# Minibinder design against a RelE/ParE family toxin

The target was a type II toxin-antitoxin system RelE/ParE family toxin from Actinomycetes, possibly a single domain of it.

Target sequence: MPERQIRFPEQAWQQVEALPQRLRWTVQRAIFHLLDEPVPTLADPFPPGDPLPGAYELHLPADGVTIWYVVTPHDGNEVISIQLVRVDT

Starting binder: EEEEEEEEEEKVEEFQRLFDDFFSNTFEEAEANDDDGEEKDVVMRFTKEMLEAFISALAEFLDNNRNILSKSFRDLVSSVIDVLRRILRRFRQ

Co-folded model of the target and the binder:
């Protein structure tokens, strides 16, 4: 069993599936990278100014994508819940 | 020759499909208990063997296409493989 797991609420999963393939694979890769580094350099605590515990916003500025996620610890394991995938216009 | 640029783009798209296929095959709807009565979460479900097989496929992809792929893309694929190997090392948890 892996140390970290990723979960998607149905809505967030559908947001990823709806992406064009070039953008979808970039988002998928960034999400998998969270298994190795759950708070990478481009992740900021979310919401700004009054962050929720374990909540982050990962920025993919070259692609105009923002990913909101929550890291929840459980007895030395972590669950990363992808809450929203937003494409900027 | 400009054929090299077109060949690379085809291989980049092939890599994207390989990754997309793996990602799609590793997630499944979770069995809902009390917390998920109305909605179904999609959860990561891959085995150590699946991850090992994927890493091997990516390494083979890189090896077979080294002459076609740009250095920057080869470095990207290598970086993905390294991340996956680090994830693999954590499986015994």
């Amino acid at each position: 069993m892996p140390e970290r797991q990723i979960r998607f609420p149905e809505q967030a999963w559908q947001q990823v599936e709806a992406l064009p393939q070039r953008l979808r694979w970039t988002v998928q890769r960034a999400i998998f990278h969270l298994l190795d580094e759950p708070v990478p350099t481009l992740a900021d605590p979310f919401p700004p100014g009054d962050p929720l515990p374990g909540a982050y916003e990962l920025h993919l500025p070259a692609d105009g994508v923002t990913i909101w996620y929550v890291v929840t610890p459980h007895d030395g394991n972590e669950v990363i819940s992808i809450q929203l995938v937003r494409v900027d216009t | 020759e400009e054929e090299e640029e077109e060949e690379e783009e085809e291989k980049v798209e092939e890599f994207q499909r390989l990754f997309d296929d793996f990602f799609s095959n590793t997630f499944e709807e979770a069995e809902a208990n009390d917390d998920d009565g109305e909605e179904k979460d999609v959860v990561m479900r891959f085995t150590k063997e699946m991850l090992e097989a994927f890493i091997s496929a990516l390494a083979e992809f890189l090896d077979n296409n080294r002459n076609i792929l740009s250095k920057s893309f080869r470095d990207l694929v290598s970086s993905v493989i390294d991340v996956l190997r680090r994830i693999l090392r954590r499986f015994r948890q």

All structures and binding outcomes here are computed predictions, untested by experiment.

## 1. V42S + L76M + R90Y

These swaps were predicted to be neutral, and the starting design remained the incumbent. Binder Ser42 and Met76 kept their predecessors' contacts. Binder Tyr90 gave up salt bridges to target Glu3 and Asp36, but hydrogen-bonded to Asp36, packed against target Met1 and removed a like charge near target Arg4, possibly an even trade.

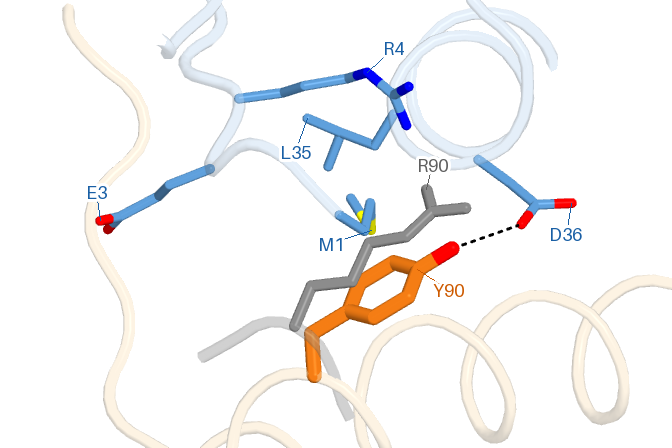
R90Y near target Glu3, Arg4 and Asp36, with the old side chain gray, the new one orange and target residues blue. The close-ups each come from a single predicted structure, whose polar contacts are dashed; the description keeps to bonds found in a majority of the models.

## 2. S24Q + K40H + F91I

This variant was predicted to bind better and became the incumbent. Binder Gln24 reached target Trp13, whereas serine had made no steady contact. Binder His40 lost a backbone hydrogen bond to target Glu10, and binder Ile91 kept target Pro2 but not Met1. The Trp13 packing may have helped, though no swap was tested alone.

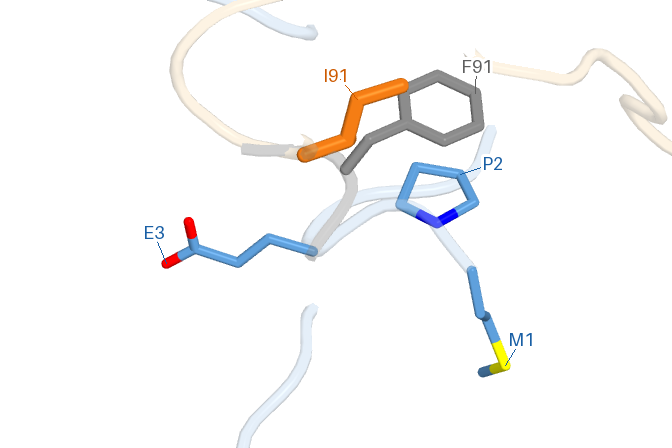
F91I near target Met1, Pro2 and Glu3.

## 3. F23I + E39V + V83E + R86M

The combination was predicted to be severely damaging and was dropped; no reliable binding mode emerged. Binder Phe23 had lain against target Phe8, Trp13, Gln28 and Phe32, and binder Arg86 had paired with target Asp36. Losing either could have mattered.

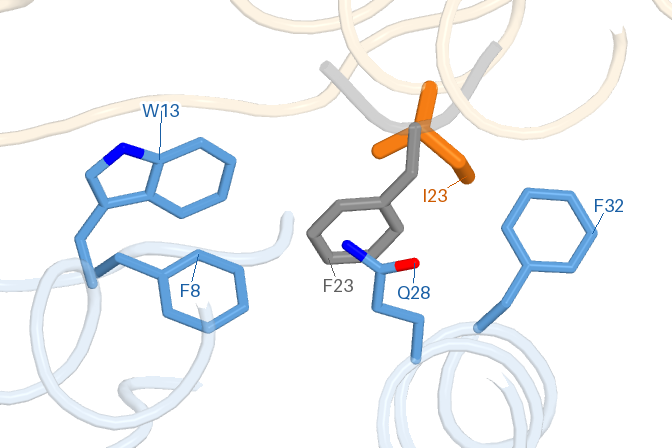
F23I near target Phe8, Trp13, Gln28 and Phe32.

## 4. V83L

Predicted to strengthen binding, this swap was carried forward. In the binder's third helix, valine had packed only against target His33, while leucine also reached Phe32 and Asp36. Binder Leu84 and Ile87 gained contact with Phe32 too, suggesting that the longer hydrophobic side chain completed the packing around that ring.

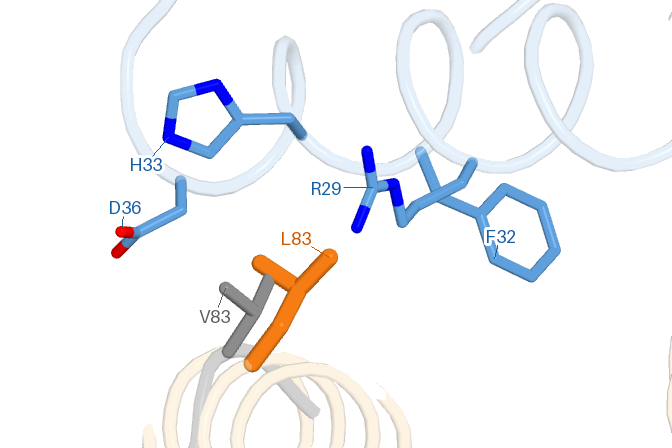
V83L near target Phe32, His33 and Asp36.

## 5. F19Y

Tyrosine was predicted to be harmful and was not kept. Like phenylalanine, it met target Trp25, Gln28 and Arg29 from the binder's first helix, but binder Leu84 lost target Phe32. The hydroxyl may have disturbed nearby packing.

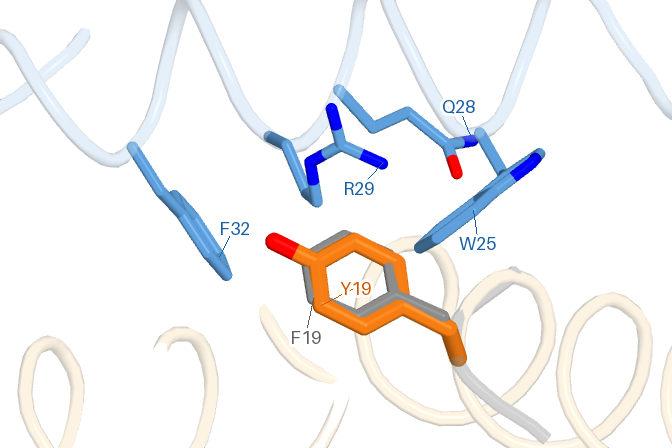
F19Y near target Trp25, Gln28, Arg29 and Phe32.

## 6. F15V

This swap was predicted to weaken binding, so the incumbent stood. Binder Val15 still touched target Trp25, but probably covered less of it than the aromatic ring had. Binder Phe27 and Phe46 also lost target Phe32 and Leu35, respectively.

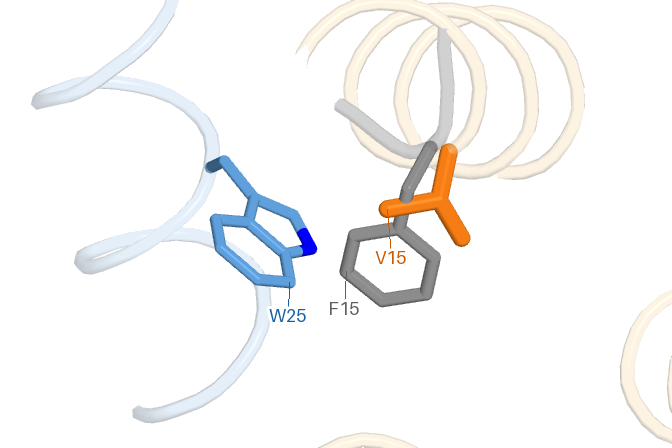
F15V near target Trp25.

## 7. E13K + M44L + R90K

The set was predicted to be harmless but no improvement, and was not adopted. In the binder's second strand, Leu44 preserved the backbone pairing with target Ile6 and the packing against Leu35. Binder Lys90 kept the salt bridge to target Asp36 but not Glu3, while binder Lys13 only grazed target Gln21, losing a hydrogen bond.

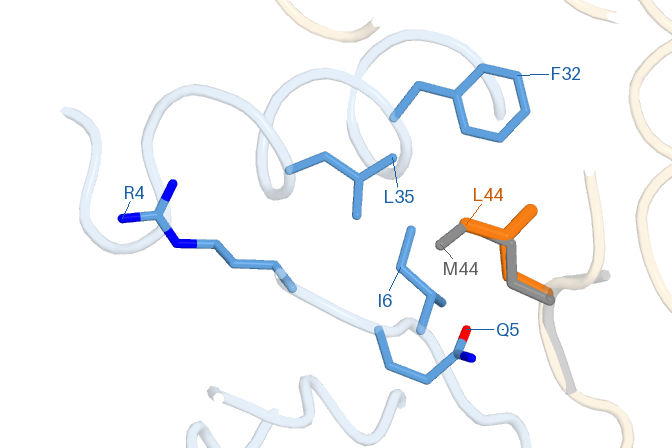
M44L near target Gln5, Ile6 and Leu35.

## 8. F27Y + A30V + L83F

This variant was predicted to bind far worse and was discarded. Binder Tyr27 kept target Phe8 and Trp13 but lost Ile6 and Phe32, binder Phe83 lost target Asp36, and binder Val30 remained peripheral. Binder Phe23 also lost target Phe8 and Trp13, so the bulkier residues may have crowded the interface.

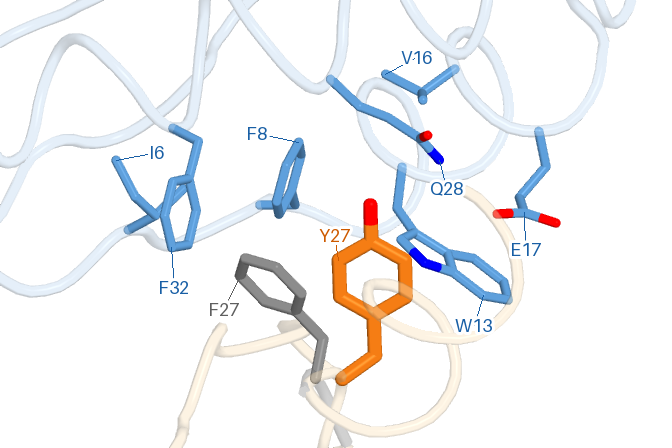
F27Y near target Ile6, Phe8, Trp13 and Phe32.

## 9. Q16R + Q24E + F27K + M44V

Together these were predicted to be advantageous, giving a new incumbent. Binder Arg16 kept glutamine's contacts with target Gln21, Arg22 and Trp25. Binder Val44, whose branched side chain suits a strand, packed against target Ile6 and Trp13 instead of Gln5 and Leu35, and binder Arg45 gained packing against target Glu3. These gains may have outweighed binder Lys27 retaining only Trp13 and binder Glu24 leaving Trp13 for a like-charge approach to target Glu17.

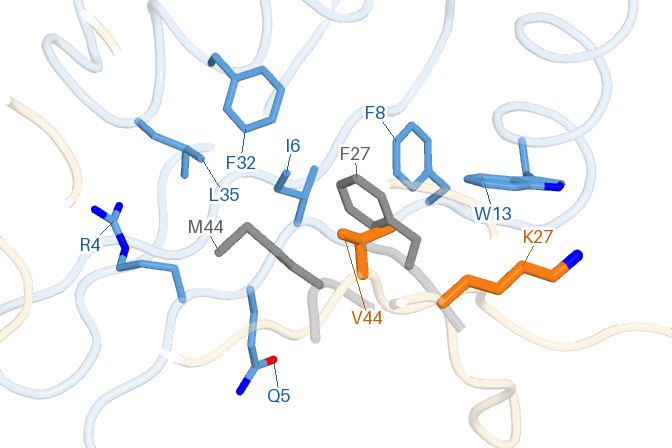
M44V and F27K near target Ile6, Phe8, Trp13 and Phe32.

## 10. R45V

On its own, this swap was predicted to be strongly deleterious, and it was rejected. Binder Arg45 had packed against target Glu3 and Gln5 and formed a salt bridge with Glu3; valine made no lasting contact. Arginine's reach and charge evidently outweighed its proximity to target Arg7.

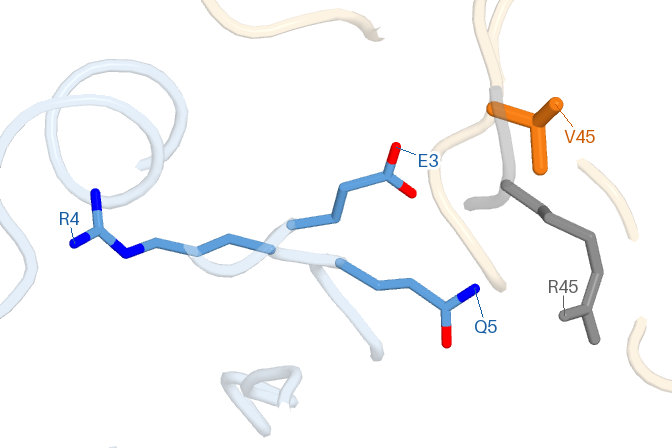
R45V near target Glu3, Arg4 and Gln5.

## 11. F19W + A30S + K48E + L83R

These swaps were predicted to be highly damaging, gave no dependable model of the complex and were dropped. Binder positions 30 and 48 had been marginal, whereas Phe19 and Leu83 had both packed against target Phe32. Extra bulk or charge there was a plausible cause.

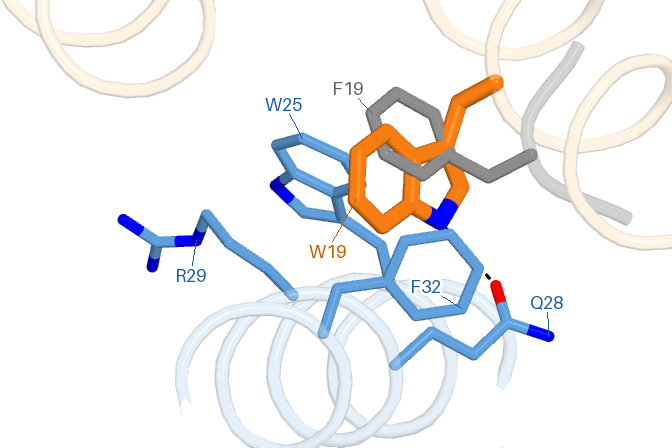
F19W near target Trp25, Gln28, Arg29 and Phe32.

## 12. D41E

The longer acid was predicted to be tolerated, without displacing the incumbent. Binder Glu41 preserved the salt bridge to target Arg7 and packed against it rather than Phe8, suggesting that charge mattered more than length.

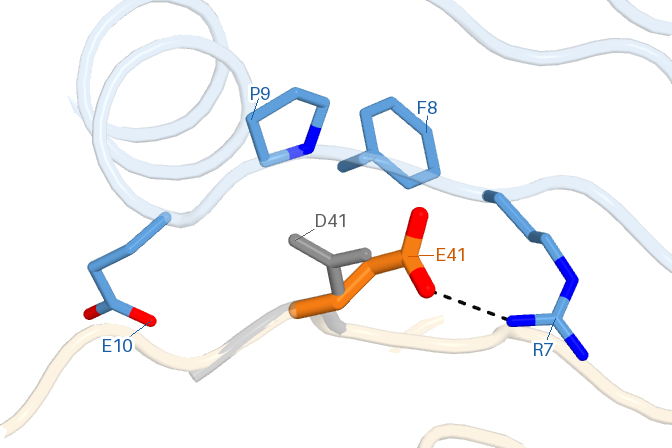
D41E near target Arg7 and Phe8.

## 13. F19Y

Retried on the current incumbent, tyrosine was predicted to be very harmful and was again rejected. Binder Phe19 had packed against target Trp25 and Phe32, a ring-lined site that may accommodate a hydroxyl poorly. The variant could not be placed reliably, leaving the cause uncertain.

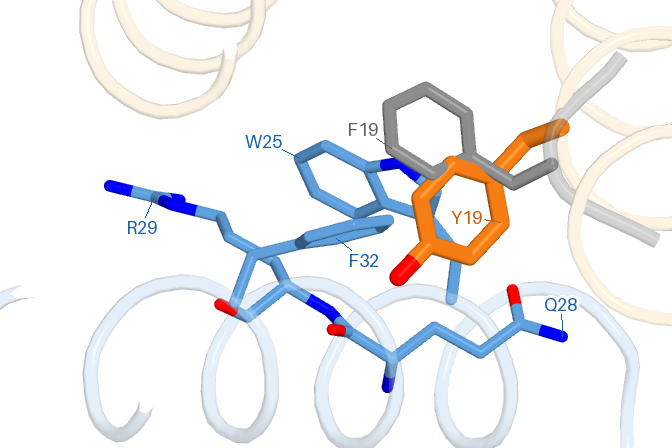
F19Y, overlaid on the earlier design's pose, near target Trp25 and Phe32.

## 14. F19Y + R45V + F46I

The trio was predicted to weaken binding greatly and was set aside. Binder Tyr19 added target Gln28 and Arg29 to its contacts, but binder Val45 again lost target Glu3. Binder Ile46 touched target Phe32 instead of Arg4 and Leu35, and its backbone hydrogen bond to Arg4 disappeared, suggesting a frayed strand pairing.

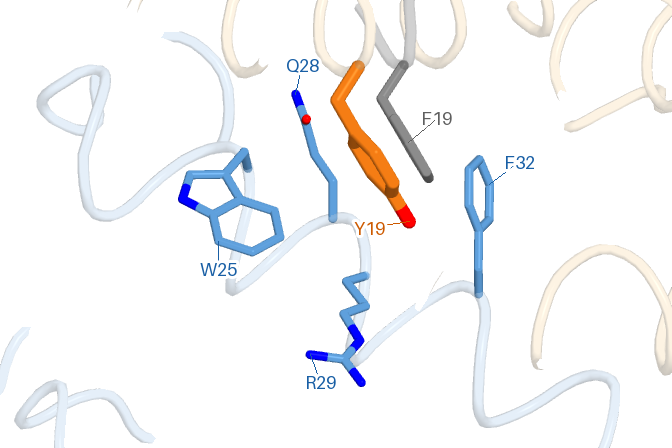
F19Y near target Trp25, Gln28, Arg29 and Phe32.

## 15. V42M + L83Q + R92S + Q93W

Much worse binding was predicted, and the incumbent stayed. Binder Met42 kept valine's contacts, while the binder's last two residues shifted toward target Arg4. Binder Gln83 traded packing against target Phe32, His33 and Asp36 for a hydrogen bond to Arg29, probably the costliest change.

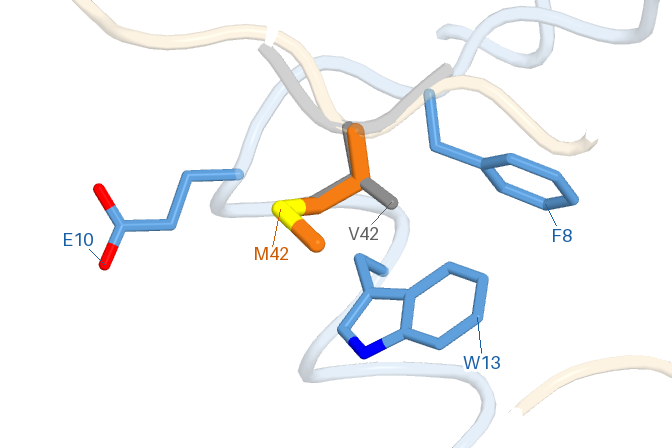
V42M near target Phe8, Glu10 and Trp13.

## 16. R16P + F23R + F46M + L84G

This set was predicted to be severely deleterious and was not retained. The binder shifted on the target. Its Pro16, a likely helix breaker, lost target Gln21 and Arg22; its Arg23 kept only target Trp13; its Met46 no longer paired with target Arg4; and its Gly84 scarcely reached target Phe32.

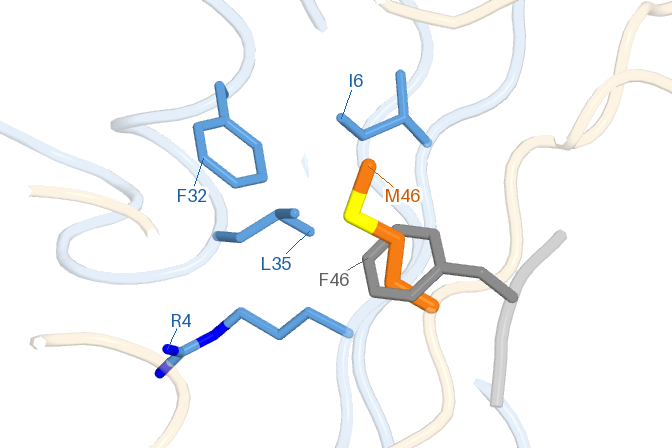
F46M near target Arg4, Ile6, Phe32 and Leu35.

## 17. F19Y + E24Q + V80N

These swaps were predicted to be neutral, leaving the incumbent unchanged. Binder Tyr19 kept target Trp25 and Phe32 and added Gln28, while binder Asn80 stayed marginal. Binder Gln24 replaced a like-charge approach to target Glu17 with a hydrogen bond, which may have offset tyrosine's cost.

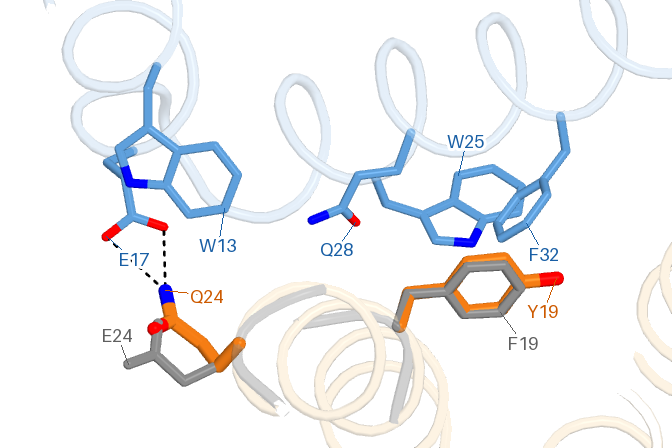
F19Y and E24Q near target Glu17, Trp25, Gln28 and Phe32.

## 18. E13Q + R17K + R45G + F46V

The variant was predicted to bind worse and was dropped. Binder Gln13 lost target Gln21, which binder Lys17, like arginine, only brushed. Binder Gly45 lost target Glu3 and Gln5, and binder Val46 exchanged target Arg4 and Leu35 for Phe32, probably loosening the strand pairing.

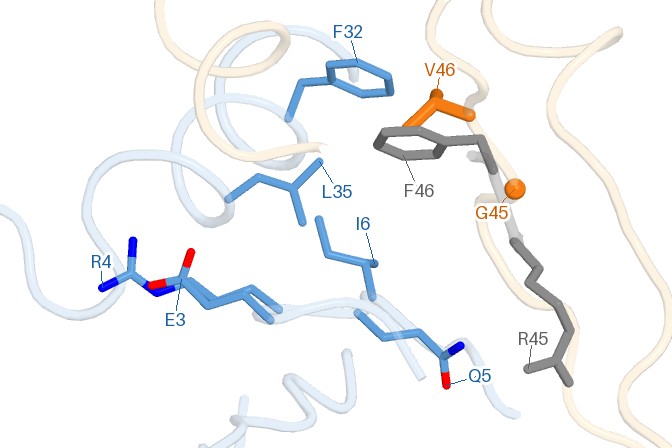
F46V and R45G near target Glu3, Arg4, Gln5 and Phe32.

## Final design and what the predictions favor

The best design came from round 9 and carried Q16R + S24E + F27K + K40H + M44V + V83L + F91I. It was predicted to bind far better than the start, with a confidently modelled interface.

Final binder: EEEEEEEEEEKVEEFRRLFDDFFENTKEEAEANDDDGEEHDVVVRFTKEMLEAFISALAEFLDNNRNILSKSFRDLVSSVIDLLRRILRRIRQ

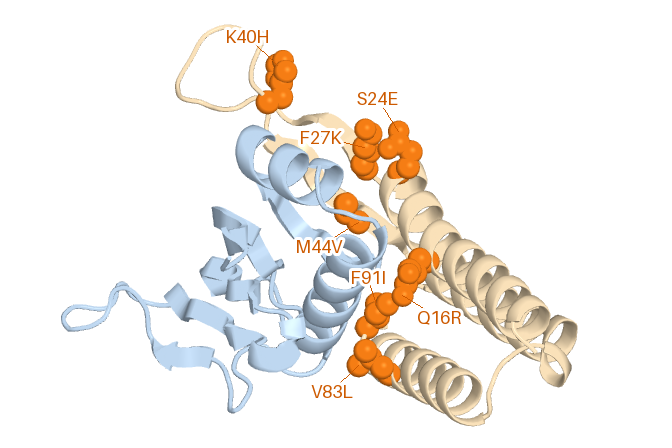
The final complex, with the target pale blue, the binder pale orange and side chains that differ from the start as orange spheres.

The predictions favor a binder strand whose positions 42, 44 and 46 pair with the backbone of target Phe8, Ile6 and Arg4. Along that strand, they favor an acid at 41 for target Arg7, a medium-sized hydrophobic residue at 44, arginine at 45 for target Glu3 and phenylalanine at 46.

Against the target's helices, they favor phenylalanine at binder positions 15, 19 and 23 to cover target Trp25, Phe32 and Trp13, and leucine at 83 beside target Phe32 and His33. The final model also paired binder Asp20 with target Arg24, and binder Arg86 with target Asp36.

The predictions argue against shrinking binder Phe15 or Arg45, and against tyrosine at 19, which was tolerated only alongside other swaps. On weaker evidence from combined swaps, they also disfavor replacing binder Phe23 or Phe46, or placing polar, charged or aromatic side chains at 83.